A nanobody against UPF0102 protein GH816_06455

The surface this nanobody covers combines an exposed strand, neighbouring helices and a loop carrying a phenylalanine. It belongs to the target, UPF0102 protein GH816_06455 from Pseudomonadota, and offers backbone groups, hydrophobic side chains and several charges. Every structure and effect on binding here is a model's prediction, presumably a reasonable guess, and none is measured.

Target sequence: MPSRQQLRGLWAQQRAKDHLVSQGLRFIAENVGYRCGELDLIMADGDGLVFVEVRWRLSSRFGGALASVTRSKRQRLIRAAQCYLAATHLGRDRMAGLVAARFDVVGVEPEGLVWVPNAFGLDHDALGVRSL

Starting nanobody: QVQLQESGGGLVQTGGSLRLSCKASGRTSGIVGMAWSRQAPGKQREFVASIDWSDGSTYYSGSVKGRFTVSRDNAKETVYLQMNDLKPEDSAVYYCAAARKRSGPGGYVTIAYWGRGTQVTVSS

The predicted pose of the binder on its target:
Amino acid sequence: MPSRQQLRGLWAQQRAKDHLVSQGLRFIAENVGYRCGELDLIMADGDGLVFVEVRWRLSSRFGGALASVTRSKRQRLIRAAQCYLAATHLGRDRMAGLVAARFDVVGVEPEGLVWVPNAFGLDHDALGVRSL
Amino acid sequence: QVQLQESGGGLVQTGGSLRLSCKASGRTSGIVGMAWSRQAPGKQREFVASIDWSDGSTYYSGSVKGRFTVSRDNAKETVYLQMNDLKPEDSAVYYCAAARKRSGPGGYVTIAYWGRGTQVTVSS
């Protein structure tokens, strides 16, 4: 059964999803778990794949959202994204070589939302991911 | 439009210090904060530090907390990153970024501008 903290995370994630849809991204999946890690949201931005980490912050602005995604958390997220790409029919060889992918961070606060597109990439070439 | 220009990078020995600066020019009135990120070869870009315009709050990644200090000079629209006790793993291109509040449906804050970066190399 979800805890109070899990319920707050689900609310923040829904707000993040609604915001990204309003900005033209398409929803693909959420709460996708692997032994190597979990992905909060998976979205499409045109032909590009966007993995979204959602952070709930009560008092922080953009800096708090960014600081909350630690080095170890980034590495787990990257591994989870790689697991996702490997697990899809089209994802193993073709998606990894043909589709731009990026990570976005969305911080949700009672007073507003912070969206950091392309906060970090999936690999070397992900740094050249198309801007929104 | 806003242009960000970093400076102050270079080669330094382990344990040394450097101060980076980032000057914002152009239409700066909409900026709500500035941040530093860095990227080493073969690594993902990572957050280093930020400063919020509204209340001066600062944030640091765990890897630099206690060694780096971000500060602002309002008179020159400049942000500094003081880097002390530098280590080889701090070697990277350091990027300045500026956040702005976007008006429109569901107004939000985003990183809207990035600098070209300045190289920091820490030798052992």

Numbering is sequential along each chain, without an antibody scheme. At the start, the binder's CDR3 lies along the target strand around Leu113 and Trp115, CDR2 meets the target loop from Arg61 to Gly64, and the framework reaches the helices bearing target Leu66 and Arg74. All mutations are in the binder, and each variant is compared with the baseline, the best design so far.

What happens if tyrosine 108 is changed to valine? This CDR3 tyrosine rests against target His19, Gln23, Leu113 and Trp115, and hydrogen bonds to Gln23. The variant ranks far lower, and the baseline stays. No reliable binding arrangement emerges, plausibly because a short, branched side chain supplies neither the ring's reach nor its polar group.

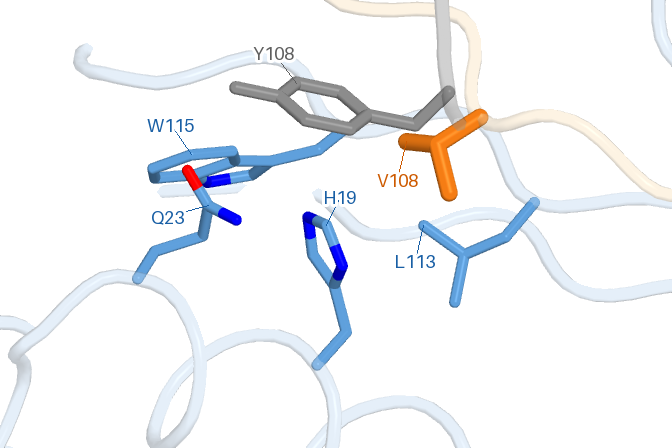
Tyrosine 108 to valine near target His19, Gln23, Leu113 and Trp115, with the old side chain gray, the new one orange and target residues blue, as in all close-ups. The close-ups each come from a single predicted structure, whose polar contacts are dashed; the text counts only contacts that most of the models share.

And next door, what does valine 109 to leucine do? The valine makes backbone hydrogen bonds with target Leu113 and Trp115. This variant is a better predicted binder and becomes the baseline. The leucine packs against target His19 and Leu113, probably helped by its longer reach, and the whole pose shifts. Binder Thr110 now pairs with the backbone of Leu113 and Trp115, while binder Tyr108 leaves His19 for the stretch from target Glu109 to Leu113. Binder Gln44 picks up target Arg74 as binder Glu46 loses its salt bridge there, so the gain may belong to the rearrangement as a whole.

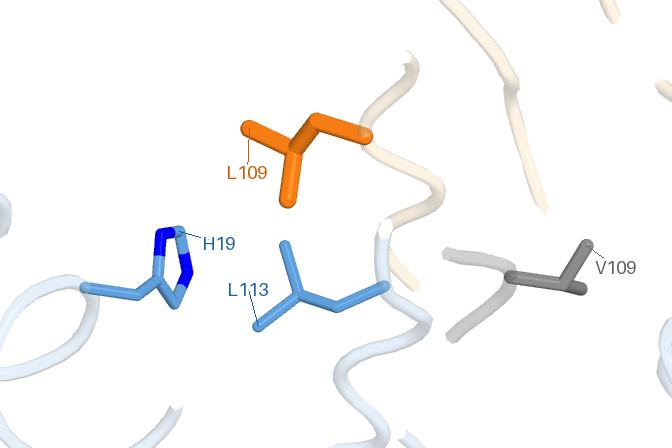
Valine 109 to leucine beside target His19 and Leu113, with the old binder laid onto the new pose.

How does the design respond to tyrosine 108 to aspartate together with leucine 109 to threonine? The tyrosine now hydrogen bonds to target Glu109, lies against Glu109, Glu111, Gly112 and Leu113, and pairs backbone to backbone with Glu111 and Leu113. The leucine touches target His19 and Leu113. The ranking is about the same, and neither mutation is kept. Aspartate retains only the backbone bonds, and threonine touches only His19. Backbone pairing may carry much of the load here, although the paired mutations hide their separate effects.

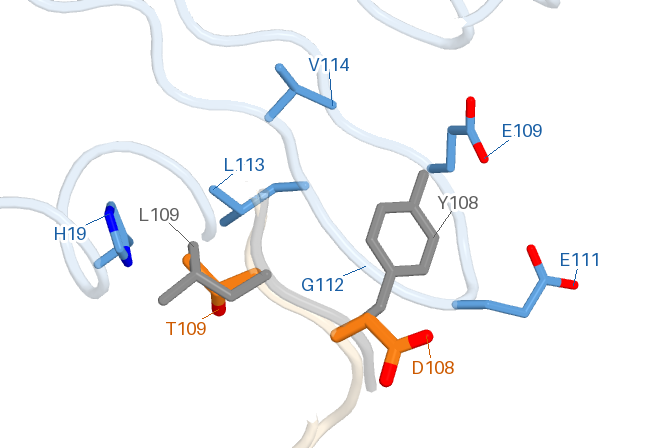
Tyrosine 108 to aspartate and leucine 109 to threonine, with target His19, Glu109, Glu111 and Leu113.

What about CDR1, with methionine 34 to phenylalanine? The methionine only grazes target Phe62. The mutation is predicted to weaken binding greatly and is discarded. The complex has no convincing pose, which so faint a contact cannot explain. This position usually points into a nanobody's core, where a rigid ring might disturb the support for the loops.

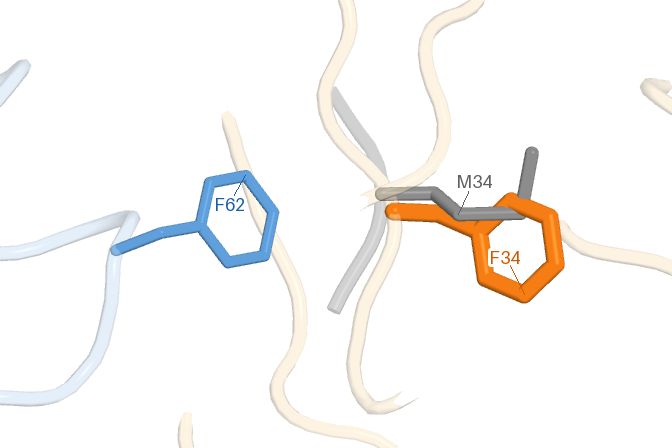
Methionine 34 to phenylalanine near target Phe62.

Now consider leucine 109 to proline: what follows from replacing the side chain that meets target His19 and Leu113? The variant is a far poorer predicted binder, so leucine stays. It finds no dependable placement on the target. Proline restricts the backbone and lacks an amide hydrogen, so it probably disrupts the extended shape in which this segment pairs with the target strand.

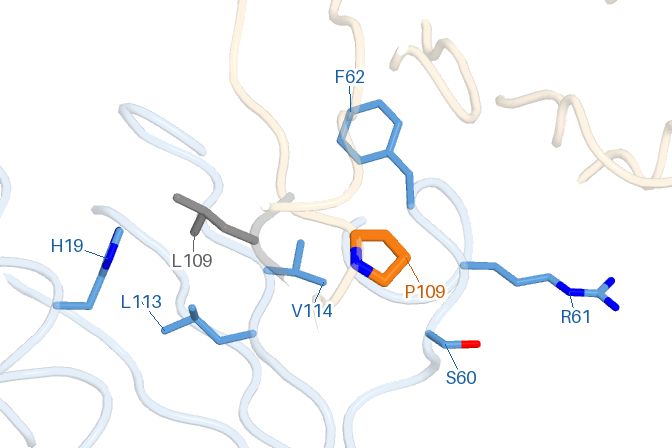
Leucine 109 to proline near target His19 and Leu113, with the variant laid onto the earlier design's pose.

What comes of combining serine 50 to aspartate with threonine 110 to glutamate? The CDR2 serine is just within reach of target Gly63, while the threonine pairs with the backbone of target Leu113 and Trp115 and leans on Val114. The pair ranks far lower and is dropped. With no trustworthy pose, the cause is uncertain. Either new carboxylate could be costly to bury, one beside the target loop and the other against a valine.

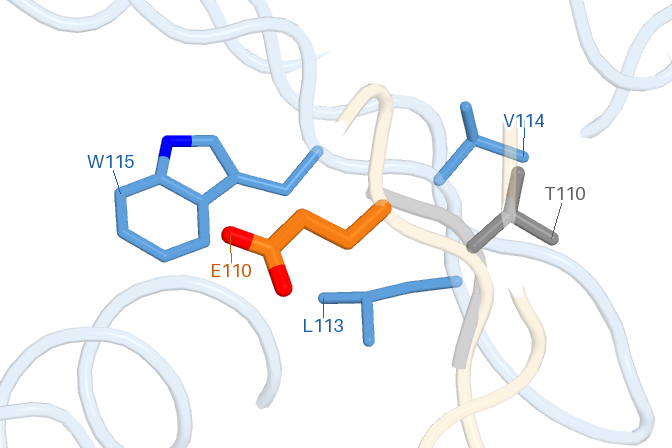
Threonine 110 to glutamate beside target Leu113, Val114 and Trp115.

How does tyrosine 108 to tryptophan compare? The tyrosine still lies along target Glu109, Glu111, Gly112 and Leu113, with its hydrogen bond to Glu109. Predicted binding is essentially unchanged, and the baseline keeps tyrosine. Tryptophan preserves the packing and backbone pairing, reaches target Val114, and exchanges the bond to Glu109 for one to the backbone of Glu111. The larger ring seems to make an even trade.

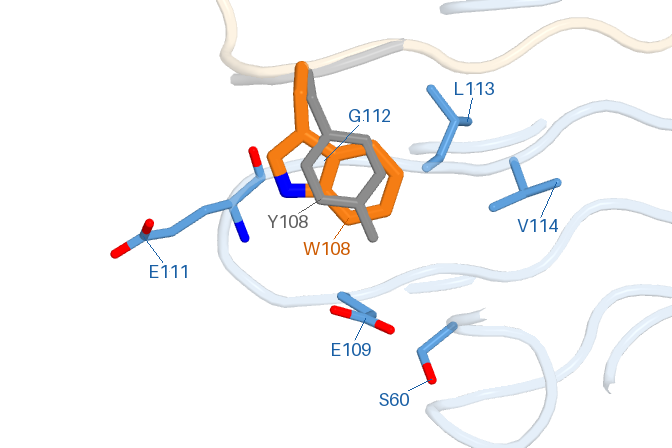
Tyrosine 108 to tryptophan among target Glu109, Glu111, Gly112, Leu113 and Val114.

And what if those same tyrosine contacts are put to the test by tyrosine 108 to leucine? This variant ranks lower and is set aside. Of the tyrosine's contacts, only the backbone pairing with target Leu113 survives, and binder Gln44 stops packing against target Arg74. Size alone cannot be the reason, since aspartate is tolerated alongside Thr109. The variants that hold their rank keep the backbone bond to target Glu111, which suggests that this pairing matters more than bulk.

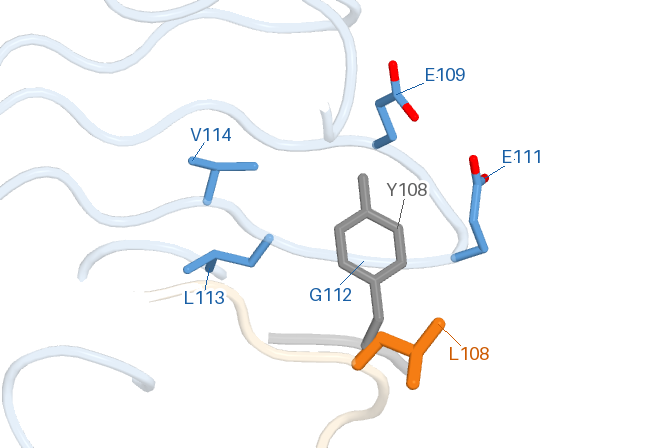
Tyrosine 108 to leucine beside target Glu109, Glu111, Gly112 and Leu113.

What is the effect of aspartate 52 to serine along with threonine 110 to isoleucine? The CDR2 aspartate packs against target Arg61 and forms a salt bridge with it, while the threonine pairs with the target strand and touches Val114. Together the mutations are predicted to strengthen binding, and both enter the baseline. Serine has no consistent partner, and isoleucine keeps the threonine's contacts. Binder Gln39, Gly42 and Arg45 gain hydrogen bonds to target Gly121, Asp123 and Phe120 respectively, while binder Gln44 loses its bond to Arg74. Isoleucine plausibly suits a valine neighbour and a strand conformation, but neither mutation can be credited alone. The salt bridge, at least, appears dispensable.

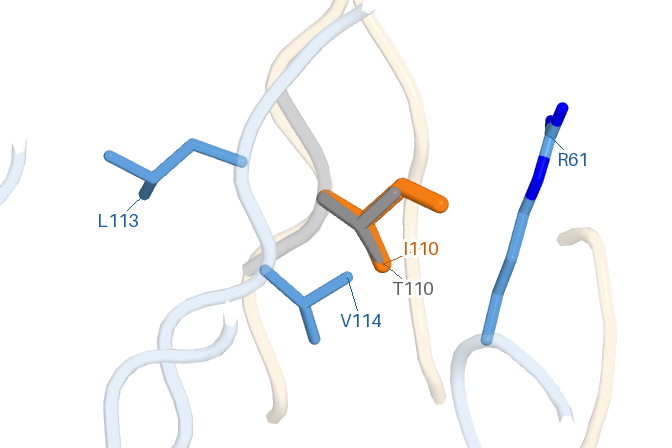
Threonine 110 to isoleucine, with target Arg61, Leu113 and Val114.

Further along CDR3, what does alanine 112 to phenylalanine bring? The alanine touches target Phe62 and Val116 and pairs with the backbone of Trp115. The variant ranks higher and takes over as the baseline. The ring keeps that pairing and packs against target Ala65, Leu66, Val114 and Val116, apparently filling a hydrophobic space between helix and strand. Binder Ser50 now packs against target Phe62 and hydrogen bonds to its backbone. These gains seem to outweigh losing binder Ala35's packing on Phe62 and the recent bonds from binder Gln39 and Gly42.

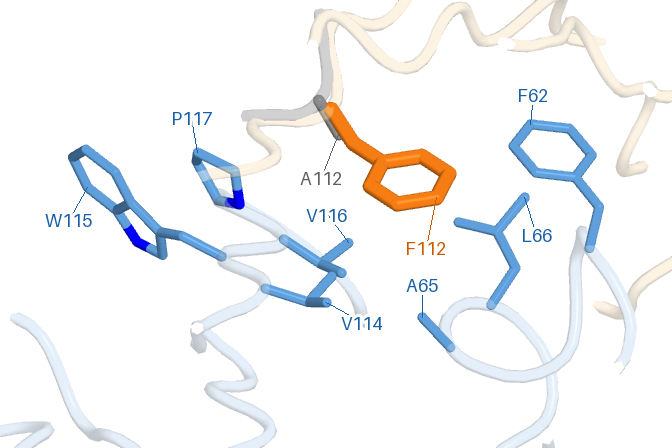
Alanine 112 to phenylalanine among target Phe62, Ala65, Leu66, Val114 and Val116.

Does glycine 106 to glutamine make a difference? This CDR3 glycine merely brushes target Arg15, Pro110, Glu111 and Gly112. The variant ranks about level with the baseline and is not adopted. Glutamine packs against target Arg15 and hydrogen bonds to it through both backbone and side chain. At the rim of an interface, such bonds may do little more than replace bonds to water.

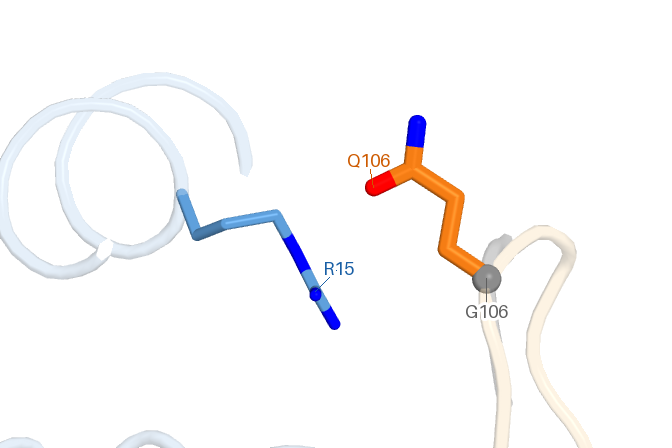
Glycine 106 to glutamine beside target Arg15.

What of its neighbour, with glycine 107 to lysine? The glycine makes only faint contact with target Glu111. Again predicted binding hardly moves, and glycine remains. The lysine pairs backbone to backbone with Glu111 but forms no salt bridge, so its charge presumably stays in solvent.

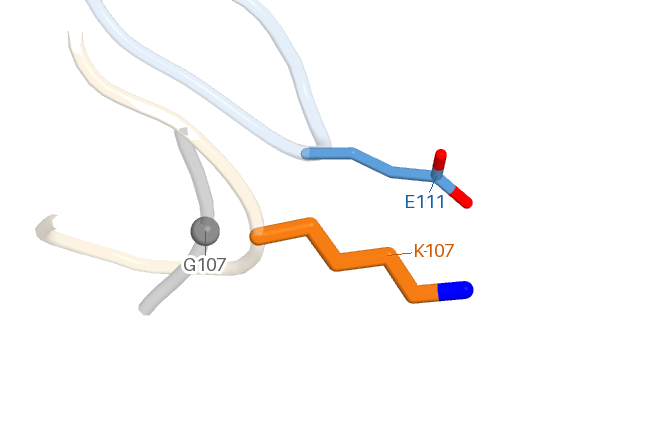
Glycine 107 to lysine beside target Glu111.

Back in CDR1, how does alanine 35 to glutamine fare? The alanine lies at the edge of contact with target Leu66. The result is a much poorer predicted binder, and it is not carried forward. Glutamine scarcely reaches target Gly63. Although binder Val32 gains packing against target Phe62, binder Phe47 loses target Leu66 and Ala67, and binder Ser50 loses its bond to the Phe62 backbone. The longer side chain probably crowds its neighbours away from the target.

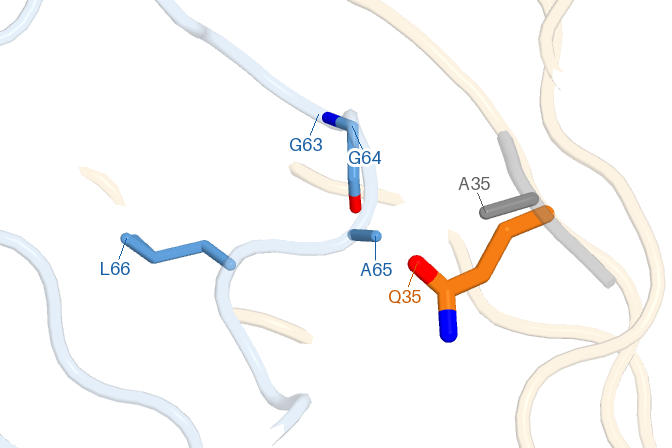
Alanine 35 to glutamine near target Gly63, Gly64, Ala65 and Leu66.

What happens with alanine 35 to leucine plus glycine 106 to asparagine? The old residues make only light contacts, alanine with target Leu66 and glycine around target Arg15 and Glu111. This combination is predicted to weaken binding, so the baseline stands. Leucine packs against target Phe62 and Leu66, and asparagine touches Arg15 and bonds to it through its backbone. However, binder Phe47 again loses Leu66 and Ala67, and binder Phe112 loses target Ala65. Crowding at position 35 is the likelier cause, given the similar loss with glutamine there, though the mutations are not separated.

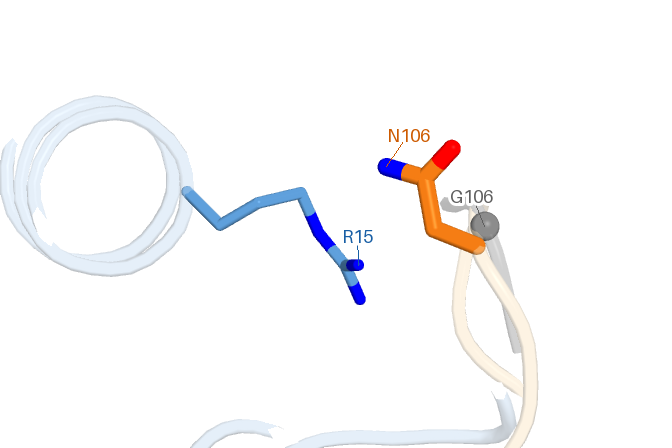
Glycine 106 to asparagine beside target Arg15.

How does leucine 109 to proline behave on the present baseline, where the leucine still meets target His19 and Leu113? It ranks far lower here too and is rejected. This time a pose forms, with proline touching only His19. Binder Arg102 gains a hydrogen bond to target Gln23, but binder Tyr108 loses its bonds to target Glu109 and the Glu111 backbone, and binder Ser50 loses its bond to Phe62. That pattern fits a distortion spreading beyond the proline itself.

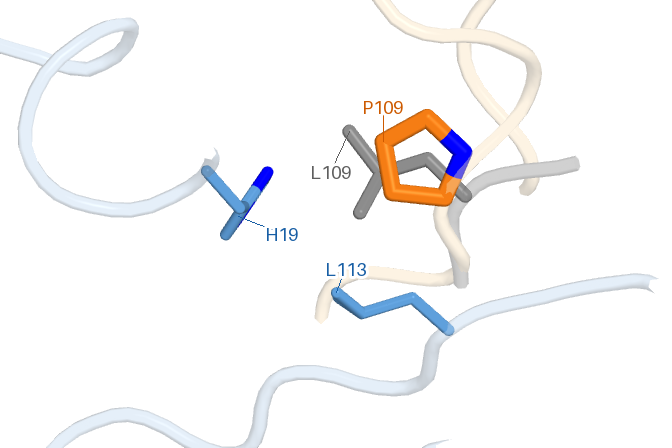
Leucine 109 to proline beside target His19 and Leu113.

The best design overall carries valine 109 to leucine, aspartate 52 to serine, threonine 110 to isoleucine and alanine 112 to phenylalanine. It ranks far higher than the start, and its interface is predicted with confidence.

Final nanobody: QVQLQESGGGLVQTGGSLRLSCKASGRTSGIVGMAWSRQAPGKQREFVASISWSDGSTYYSGSVKGRFTVSRDNAKETVYLQMNDLKPEDSAVYYCAAARKRSGPGGYLIIFYWGRGTQVTVSS

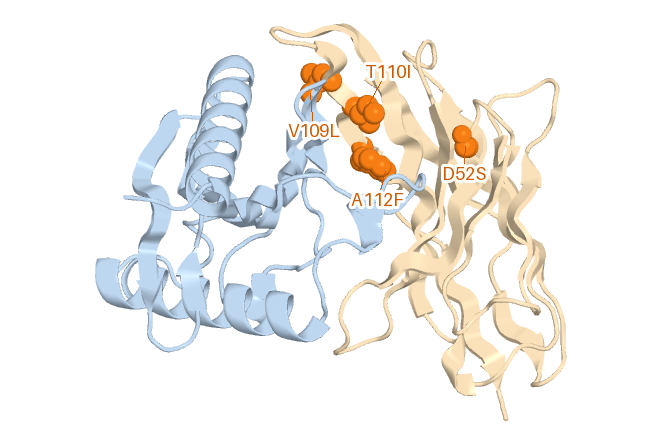
The whole final complex, with the target pale blue, the binder pale orange and side chains that differ from the start shown as orange spheres.

What, then, does this target want? The predictions favor an extended CDR3 whose positions 108, 110 and 112 pair with the backbone of target Glu111, Leu113 and Trp115. They favor tyrosine or tryptophan at 108, leucine at 109 against target His19 and Leu113, and phenylalanine at 112 between target Leu66 and Val116. Isoleucine at 110 against target Val114 is favored in company with serine at 52. Binder Phe47 covers target Leu66 and Ala67, while the small Ser50, Ser52 and Ala99 sit against target Phe62. Added polar contacts at 106 and 107 bring no clear predicted gain. The changes to avoid are proline at 109, valine or leucine at 108, phenylalanine at 34, larger side chains at 35, and acidic residues placed together at 50 and 110.